# Fitting a nanobody to a cold-shock protein

How does a binder hold a surface where exposed aromatic rings and greasy side chains lie among flexible, positively charged ones? It has to cover the former without stranding the latter away from water. That is the problem posed by this target, a cold-shock DNA-binding family protein from Acetobacteraceae.

Target sequence: MPTGTVVWYQAHKGYGFIRPDDGGPDVMVHASVVEAAGRRELKKGEEITYEATQLPKKPAPIVTRIAPG

Starting nanobody: QVQLVESVGGLVQPGDSLRLSCAASGPTERIHIMAWFRQVPGKEREFVSHIFDTGYAEYADSVEGRFTISRDSAKRTVYLQMNTLAPEDTAAYYCAALVFRPRSGGRVDVTYSWGQGTLVTVSS

Co-folded model of the target and the binder:
């Protein structure tokens, strides 16, 4: 599973970004995915293990799962 | 299933404005991001703008300052206000919704739902 560092997460905007450890573009994470992991927020600088998917027609990846703990 | 219906596009002159709308129906509570894409024949579909359910919006560099994305208070309709149109804005414009589907194990499937597209022609 990919790992990365939380660039920022802003609960009032409902999303944030994770910088992949392997150097790809930042990956977007929506609040609904954070909540599905049993969390209320992500902290800047936190190391996250995650799954992401390629969106068709715009290849920017989006987080689909945050692994527990 | 989420369905999206775009307004009729149009033929306009350079410098004109045009407003597109896109109405969502079905289980819209799973839609957290709505977007506009466009496609010039022979080219890949490209991002134009998106808006989050919080109201936060982003734009492609080529349209920033000229286009504005917005949504109604019910968050079932998204608009694209296109000002200062130029011939390079000629394209089929597609509405899209990012549908978030919770699954077991904390996974959320995220997929697009697409409109059929609407043609905007800016005469040269």
């Amino acid at each position: 599973m990919p790992t990365g560092t939380v660039v920022w997460y802003q609960a009032h905007k409902g999303y944030g970004f994770i910088r992949p450890d392997d150097g790809g573009p930042d990956v977007m994470v929506h609040a609904s995915v954070v909540e599905a992991a049993g969390r209320r927020e992500l902290k800047k600088g936190e190391e996250i293990t995650y799954e992401a998917t390629q969106l068709p027609k715009k290849p920017a990846p989006i987080v689909t799962r945050i692994a527990p703990g | 299933q989420v369905q999206l219906v775009e307004s009729v596009g149009g033929l306009v002159q350079p410098g004109d404005s045009l407003r597109l709308s896109c109405a969502a129906s079905g289980p819209t509570e799973r839609i957290h991001i709505m977007a506009w894409f466009r496609q010039v024949p022979g080219k890949e579909r490209e991002f134009v703008s998106h808006i989050f359910d919080t109201g936060y919006a982003e734009y492609a560099d080529s349209v920033e300052g000229r286009f504005t994305i917005s949504r109604d208070s019910a968050k079932r309709t998204v608009y694209l206000q296109m000002n200062t149109l130029a011939p390079e804005d000629t394209a089929a414009y597609y509405c899209a919704a990012l549908v978030f589907r919770p699954r077991s194990g904390g996974r959320v499937d995220v997929t697009y739902s697409w409109g059929q597209g609407t043609l905007v022609t800016v005469s040269s």

Nothing here was measured in an experiment: structures and binding effects alike are computational predictions. Numbering is sequential along each chain, not by an antibody scheme. All mutations are in the binder, and each mutant is built on and compared with the incumbent, the best design so far.

## CDR1 and CDR2, opposite the target's Lys13, Tyr15 and His30

If the binder carried H32D and T54S, would it bind more strongly? No, binding is predicted to weaken. In CDR1, Asp32 rests against the target's His30 as the histidine did, and in CDR2, Ser54 keeps threonine's hydrogen bond to the backbone of the target's Lys13. The binder's Phe100 gains the target's Ser32, while its Tyr56 loses Lys13. These small shifts offer no clear explanation.

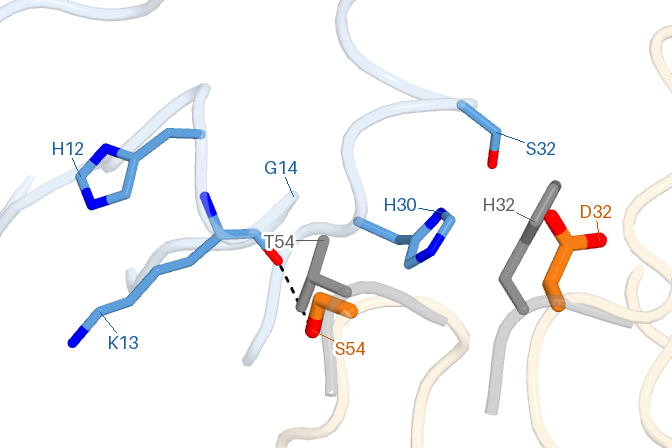
T54S and H32D near the target's Lys13 and His30, with old side chains gray, new ones orange and target residues blue. These views use one predicted model apiece and draw its polar contacts as dashes; a bond that most other predictions lack is treated as absent in the text.

Are H32D, T54S and Y56S together harmful or helpful? Helpful, the prediction says, and this mutant becomes the incumbent. Only Y56S separates it from the previous mutant, so that mutation makes the difference. Tyr56 lay against the target's Lys13 and Tyr15, whereas serine keeps only Lys13. Meanwhile the binder's Glu58 reaches the target's Tyr15 and Phe17, and its framework Phe37 meets the target's Pro59. Removing the bulky ring may let the binder settle closer.

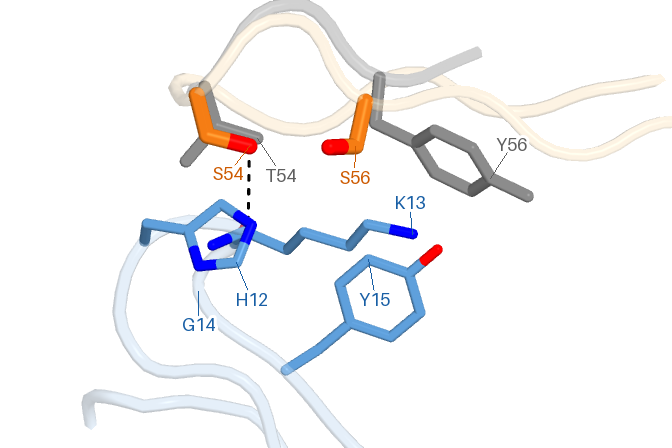
T54S and Y56S beside the target's Lys13 and Tyr15.

## Contacts along CDR3 and CDR2

What do T111Q and Y112F do to affinity? Predicted affinity increases, and both are carried forward. CDR3 position 111 makes no lasting target contact either way, and Phe112 lies against the target's Leu55 and Lys58 just as tyrosine did. A ring without a hydroxyl may suit these carbon-rich side chains, but the contacts cannot say which mutation helps.

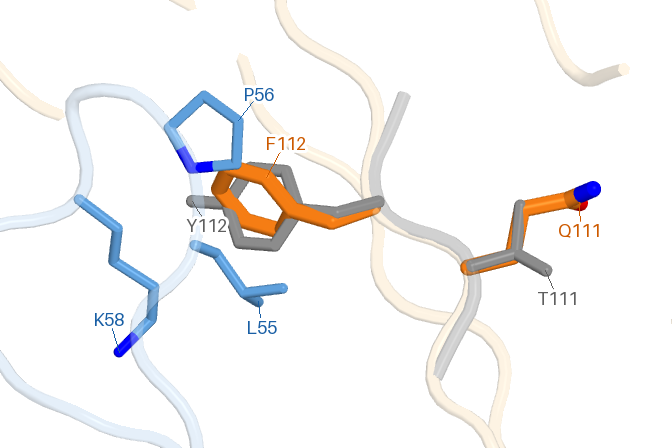
Y112F and T111Q, with the target's Leu55, Pro56 and Lys58.

Would F52W and S56Q strengthen the grip? No, the modelled grip is far weaker, and no reliable arrangement of the complex emerges. The binder's Phe52 had spanned the target's Tyr15, Met28 and His30, with Ser56 against the target's Lys13. Both replacements are larger, so crowding is plausible.

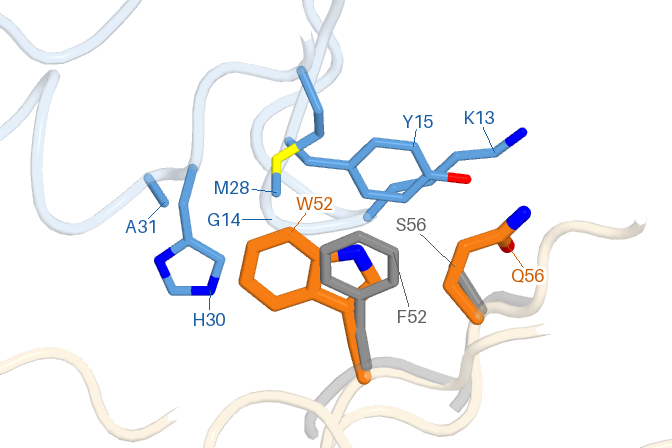
F52W and S56Q laid onto the earlier pose, near the target's Lys13, Tyr15, Met28 and His30.

Can you tell whether L98V and V108S improve or worsen binding? They worsen predicted binding sharply. In CDR3, Leu98 leaned on the target's Ile62, but the shorter valine only grazes the target's Leu55. Ser108 retains the backbone hydrogen bond with the target's Thr64 while losing valine's contact with the target's Val33. The binder's Phe37 and Phe100 also lose contacts. Reduced hydrophobic cover is a likely cost.

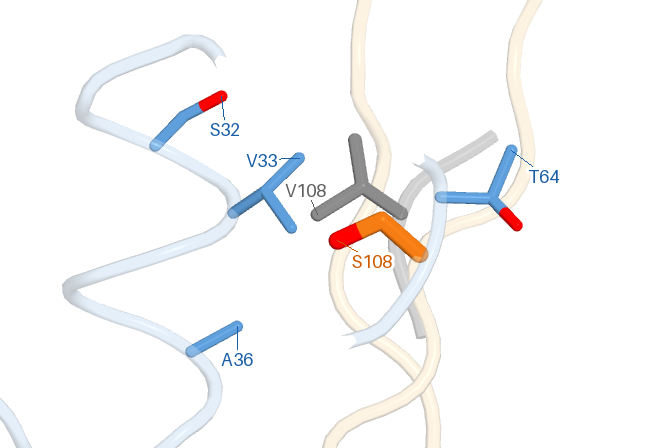
V108S beside the target's Val33 and Thr64.

Do S56V and L98T sacrifice binding strength? Yes, some predicted strength is lost. Val56 still meets the target's Lys13, but Thr98 only brushes the target's Ile62, which leucine reached well. Either the shorter, more polar residue at 98 or the branched one at 56 could be responsible.

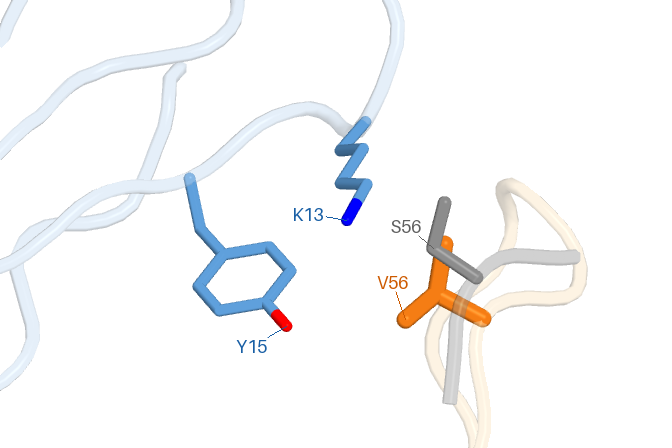
S56V with the target's Lys13 and Tyr15.

If the binder carried S56A, F100G and G106K, would binding get stronger? No, it is predicted to be much weaker, with no dependable placement on the target. Ser56 had touched the target's Lys13, and Phe100 covered the target's His30, Ser32 and Ile62. Glycine removes that ring entirely, while Lys106 adds bulk and positive charge where glycine skimmed the target's Arg65. The missing ring is an obvious suspect, though not an isolated one.

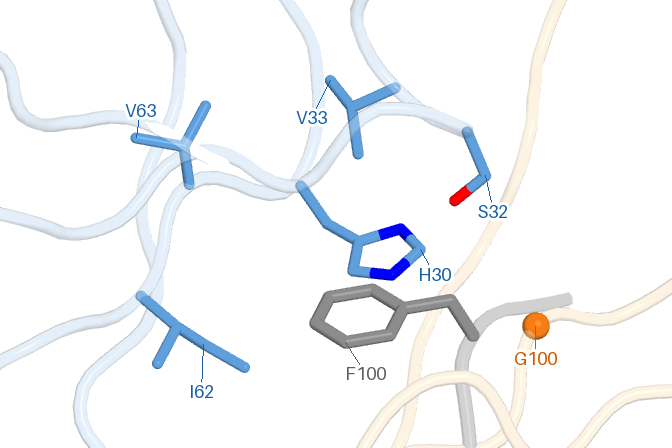
F100G among the target's His30, Ser32, Val33 and Ile62.

Are F52Y and L98N harmful or helpful? Very harmful, by prediction, and again the complex finds no convincing arrangement. Tyrosine adds a hydroxyl to the ring facing the target's Tyr15, Met28 and His30, and asparagine puts an amide where leucine met the target's Ile62. Either polar group might give up water without finding a hydrogen-bond partner.

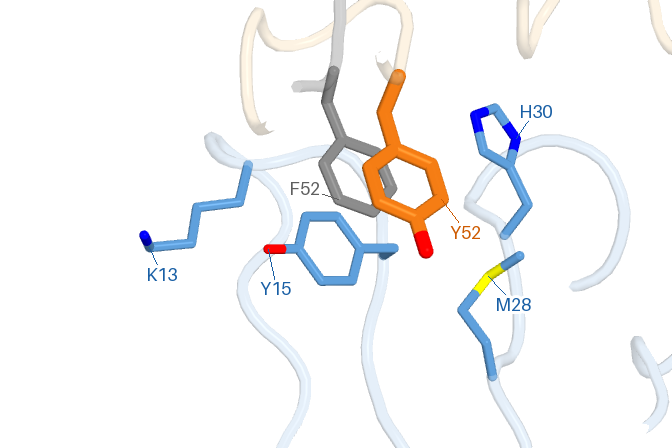
F52Y facing the target's Tyr15, Met28 and His30.

How do R103G and F112L affect affinity? Computed affinity rises, and this mutant takes over as the incumbent. CDR3 position 103 has no persistent target contact before or after, and Leu112 keeps the target's Leu55 and Lys58. The binder's Leu98 even slips off the target's Ile62, so the gain is not evident from the contacts. Leucine may fit more easily, or shedding an arginine may ease the approach to a lysine-rich surface.

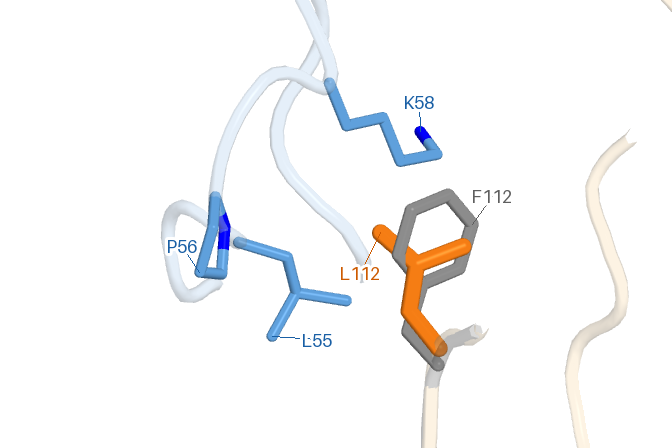
F112L against the target's Leu55, Pro56 and Lys58.

## The target's aromatic strands and its Leu55–Arg65 stretch

Would F52L and E58D tighten the hold? No, the predicted hold loosens greatly. Leu52 touches the target's Gly14 and Tyr15, giving up Met28 and His30. Asp58 preserves the hydrogen bond that glutamate makes to the target's Tyr15 but no longer lies along that ring or Phe17. Both CDR2 replacements seem too small to cover this aromatic patch.

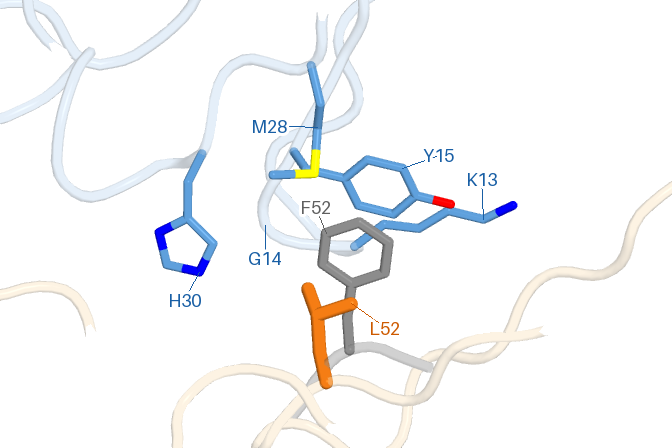
F52L near the target's Gly14, Tyr15, Met28 and His30.

Do L98K, G106S and L112K improve or worsen binding? They worsen it severely in the model, leaving no trustworthy pose. Both leucines sat by the target's Leu55 and Lys58, Leu112 closely and Leu98 only lightly. Lysines there would bring positive charge to a partly hydrophobic, already positive loop. Any effect of Ser106, where glycine skirted the target's Ala36, Thr64 and Arg65, cannot be separated out.

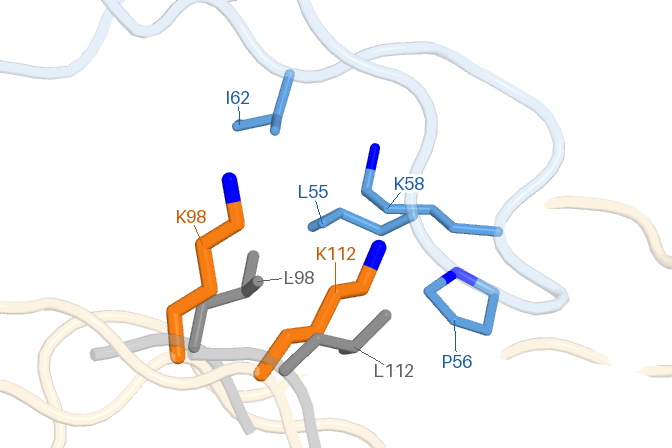
L98K and L112K laid onto the earlier pose, beside the target's Leu55, Lys58 and Ile62.

Do R107Q and L112Y give up binding strength? Yes, a great deal, according to the prediction. The binder's Arg107 formed a salt bridge with the target's Glu51, despite lying near the like-charged Arg65. Glutamine trades that bridge for a hydrogen bond to the target's Thr64, and Tyr112 keeps the target's Leu55 but loses Lys58. The salt bridge may be worth its nearby repulsion, although tyrosine could share the blame.

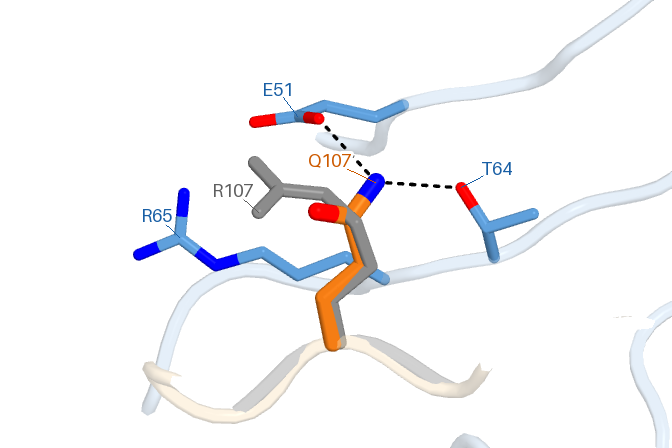
R107Q with the target's Glu51, Thr64 and Arg65.

With D32E and G106V, would the binder hold on more strongly? No, predicted binding stays about the same, and the incumbent remains. Glu32 meets the target's His30 as aspartate did. Val106 makes firmer contact with the target's Arg65, but the binder's Gly105 loses its backbone hydrogen bond to that residue. The gain and loss may cancel.

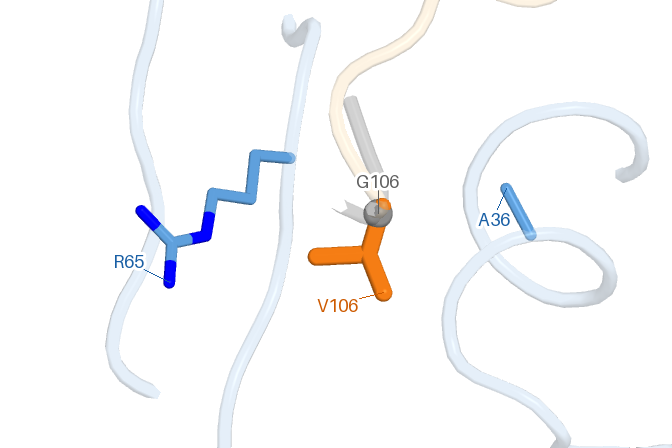
G106V near the target's Ala36 and Arg65.

Are E58A, L98I and G105S harmful or helpful? Harmful, the model suggests. Ile98 regains contact with the target's Ile62, and Ser105 keeps the backbone hydrogen bond to the target's Arg65. Ala58, however, loses the hydrogen bond to the target's Tyr15, hardly reaches that ring and misses Phe17. The binder's Ser54 and Phe100 also shed contacts. Losing glutamate's reach is the most visible cost.

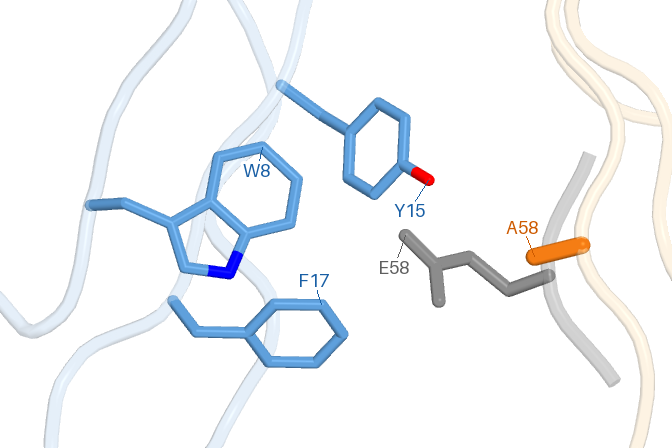
E58A opposite the target's Trp8, Tyr15 and Phe17.

What do D32H and S56Y, both starting residues, do to affinity? Predicted affinity drops steeply. His32 still meets the target's His30, but Tyr56 rests on the target's Tyr15 instead of Lys13. The binder's Glu58 loses the target's Phe17, and its Ser54 and Phe100 lose contacts too. This fits the idea that a ring at 56 obstructs its neighbours, though His32 may contribute.

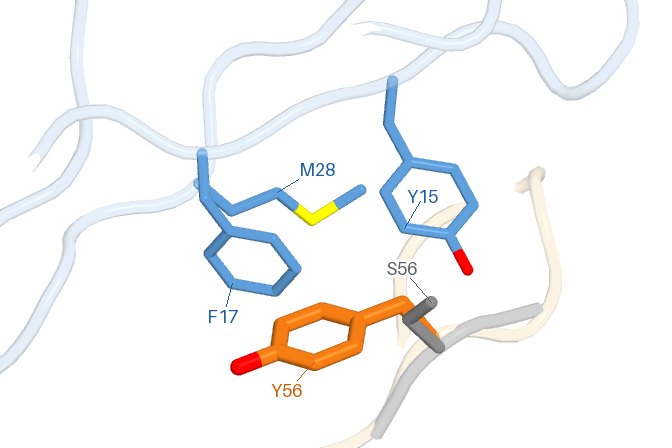
S56Y, with the old binder laid onto the new pose, near the target's Tyr15, Phe17 and Met28.

Would E58R and V110S strengthen the grip? No, the computed grip is much weaker, and the binder cannot be placed with confidence. Arginine reverses the charge of the residue that engaged the target's Tyr15 and Phe17. In CDR3, serine replaces a valine that bridged the target's Leu55 and Ile62. Two contact sites change at once, so neither can be singled out.

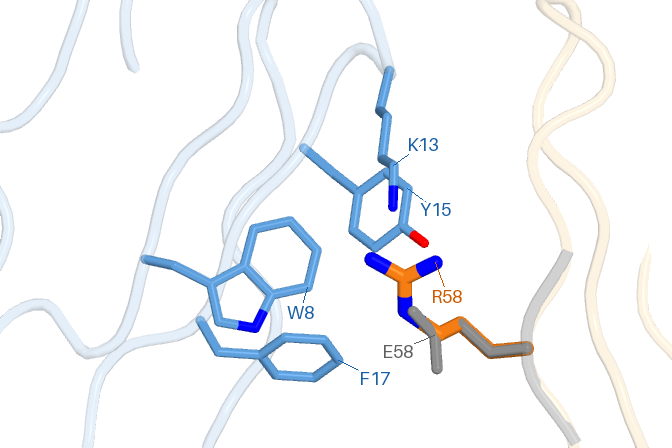
E58R laid onto the earlier pose, near the target's Trp8, Tyr15 and Phe17.

## What this target wants

The best design overall is the incumbent formed by R103G and F112L. Relative to the start it carries H32D, T54S, Y56S, R103G, T111Q and Y112L. Its predicted binding is far better, and its interface is modelled with confidence.

Final nanobody: QVQLVESVGGLVQPGDSLRLSCAASGPTERIDIMAWFRQVPGKEREFVSHIFDSGSAEYADSVEGRFTISRDSAKRTVYLQMNTLAPEDTAAYYCAALVFRPGSGGRVDVQLSWGQGTLVTVSS

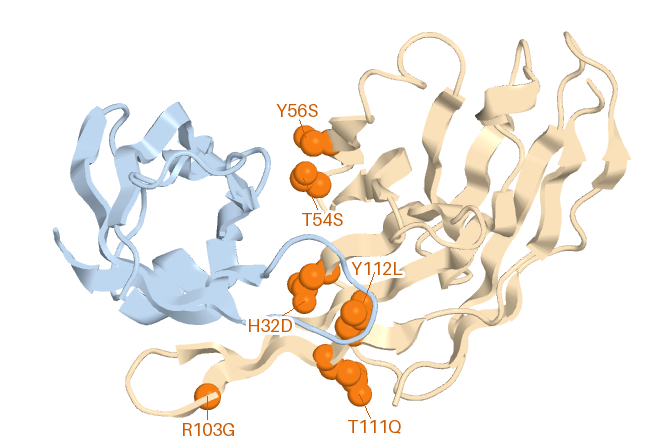
The final complex, with the target pale blue, the binder pale orange and side chains that differ from the start as orange spheres.

In CDR2, the predictions favor phenylalanine at 52 over the target's Tyr15, Met28 and His30, and glutamate at 58, long enough to hydrogen-bond to Tyr15 and reach Phe17. Beside them they favor a small serine at 56, the only mutation whose benefit is isolated. In CDR1, either acidic residue appears acceptable at 32.

In CDR3, they favor hydrophobic cover: Phe100 over the target's His30, Val33 and Ile62, Val108 on its Val33, Val110 between its Leu55 and Ile62, and Leu112 against its Leu55 and Lys58. Leucine remains the preferred residue at 98, despite its light contact. The binder's Arg107 supplies a salt bridge to the target's Glu51, and its Val108 backbone pairs with the target's Thr64.

The predictions discourage a ring at 56, resizing or adding polarity at 52, shortening or reversing the charge at 58, stripping CDR3 of hydrophobic side chains, and placing lysines near the target's Lys58. Because mutations came in groups, most of these preferences remain inferences from combinations.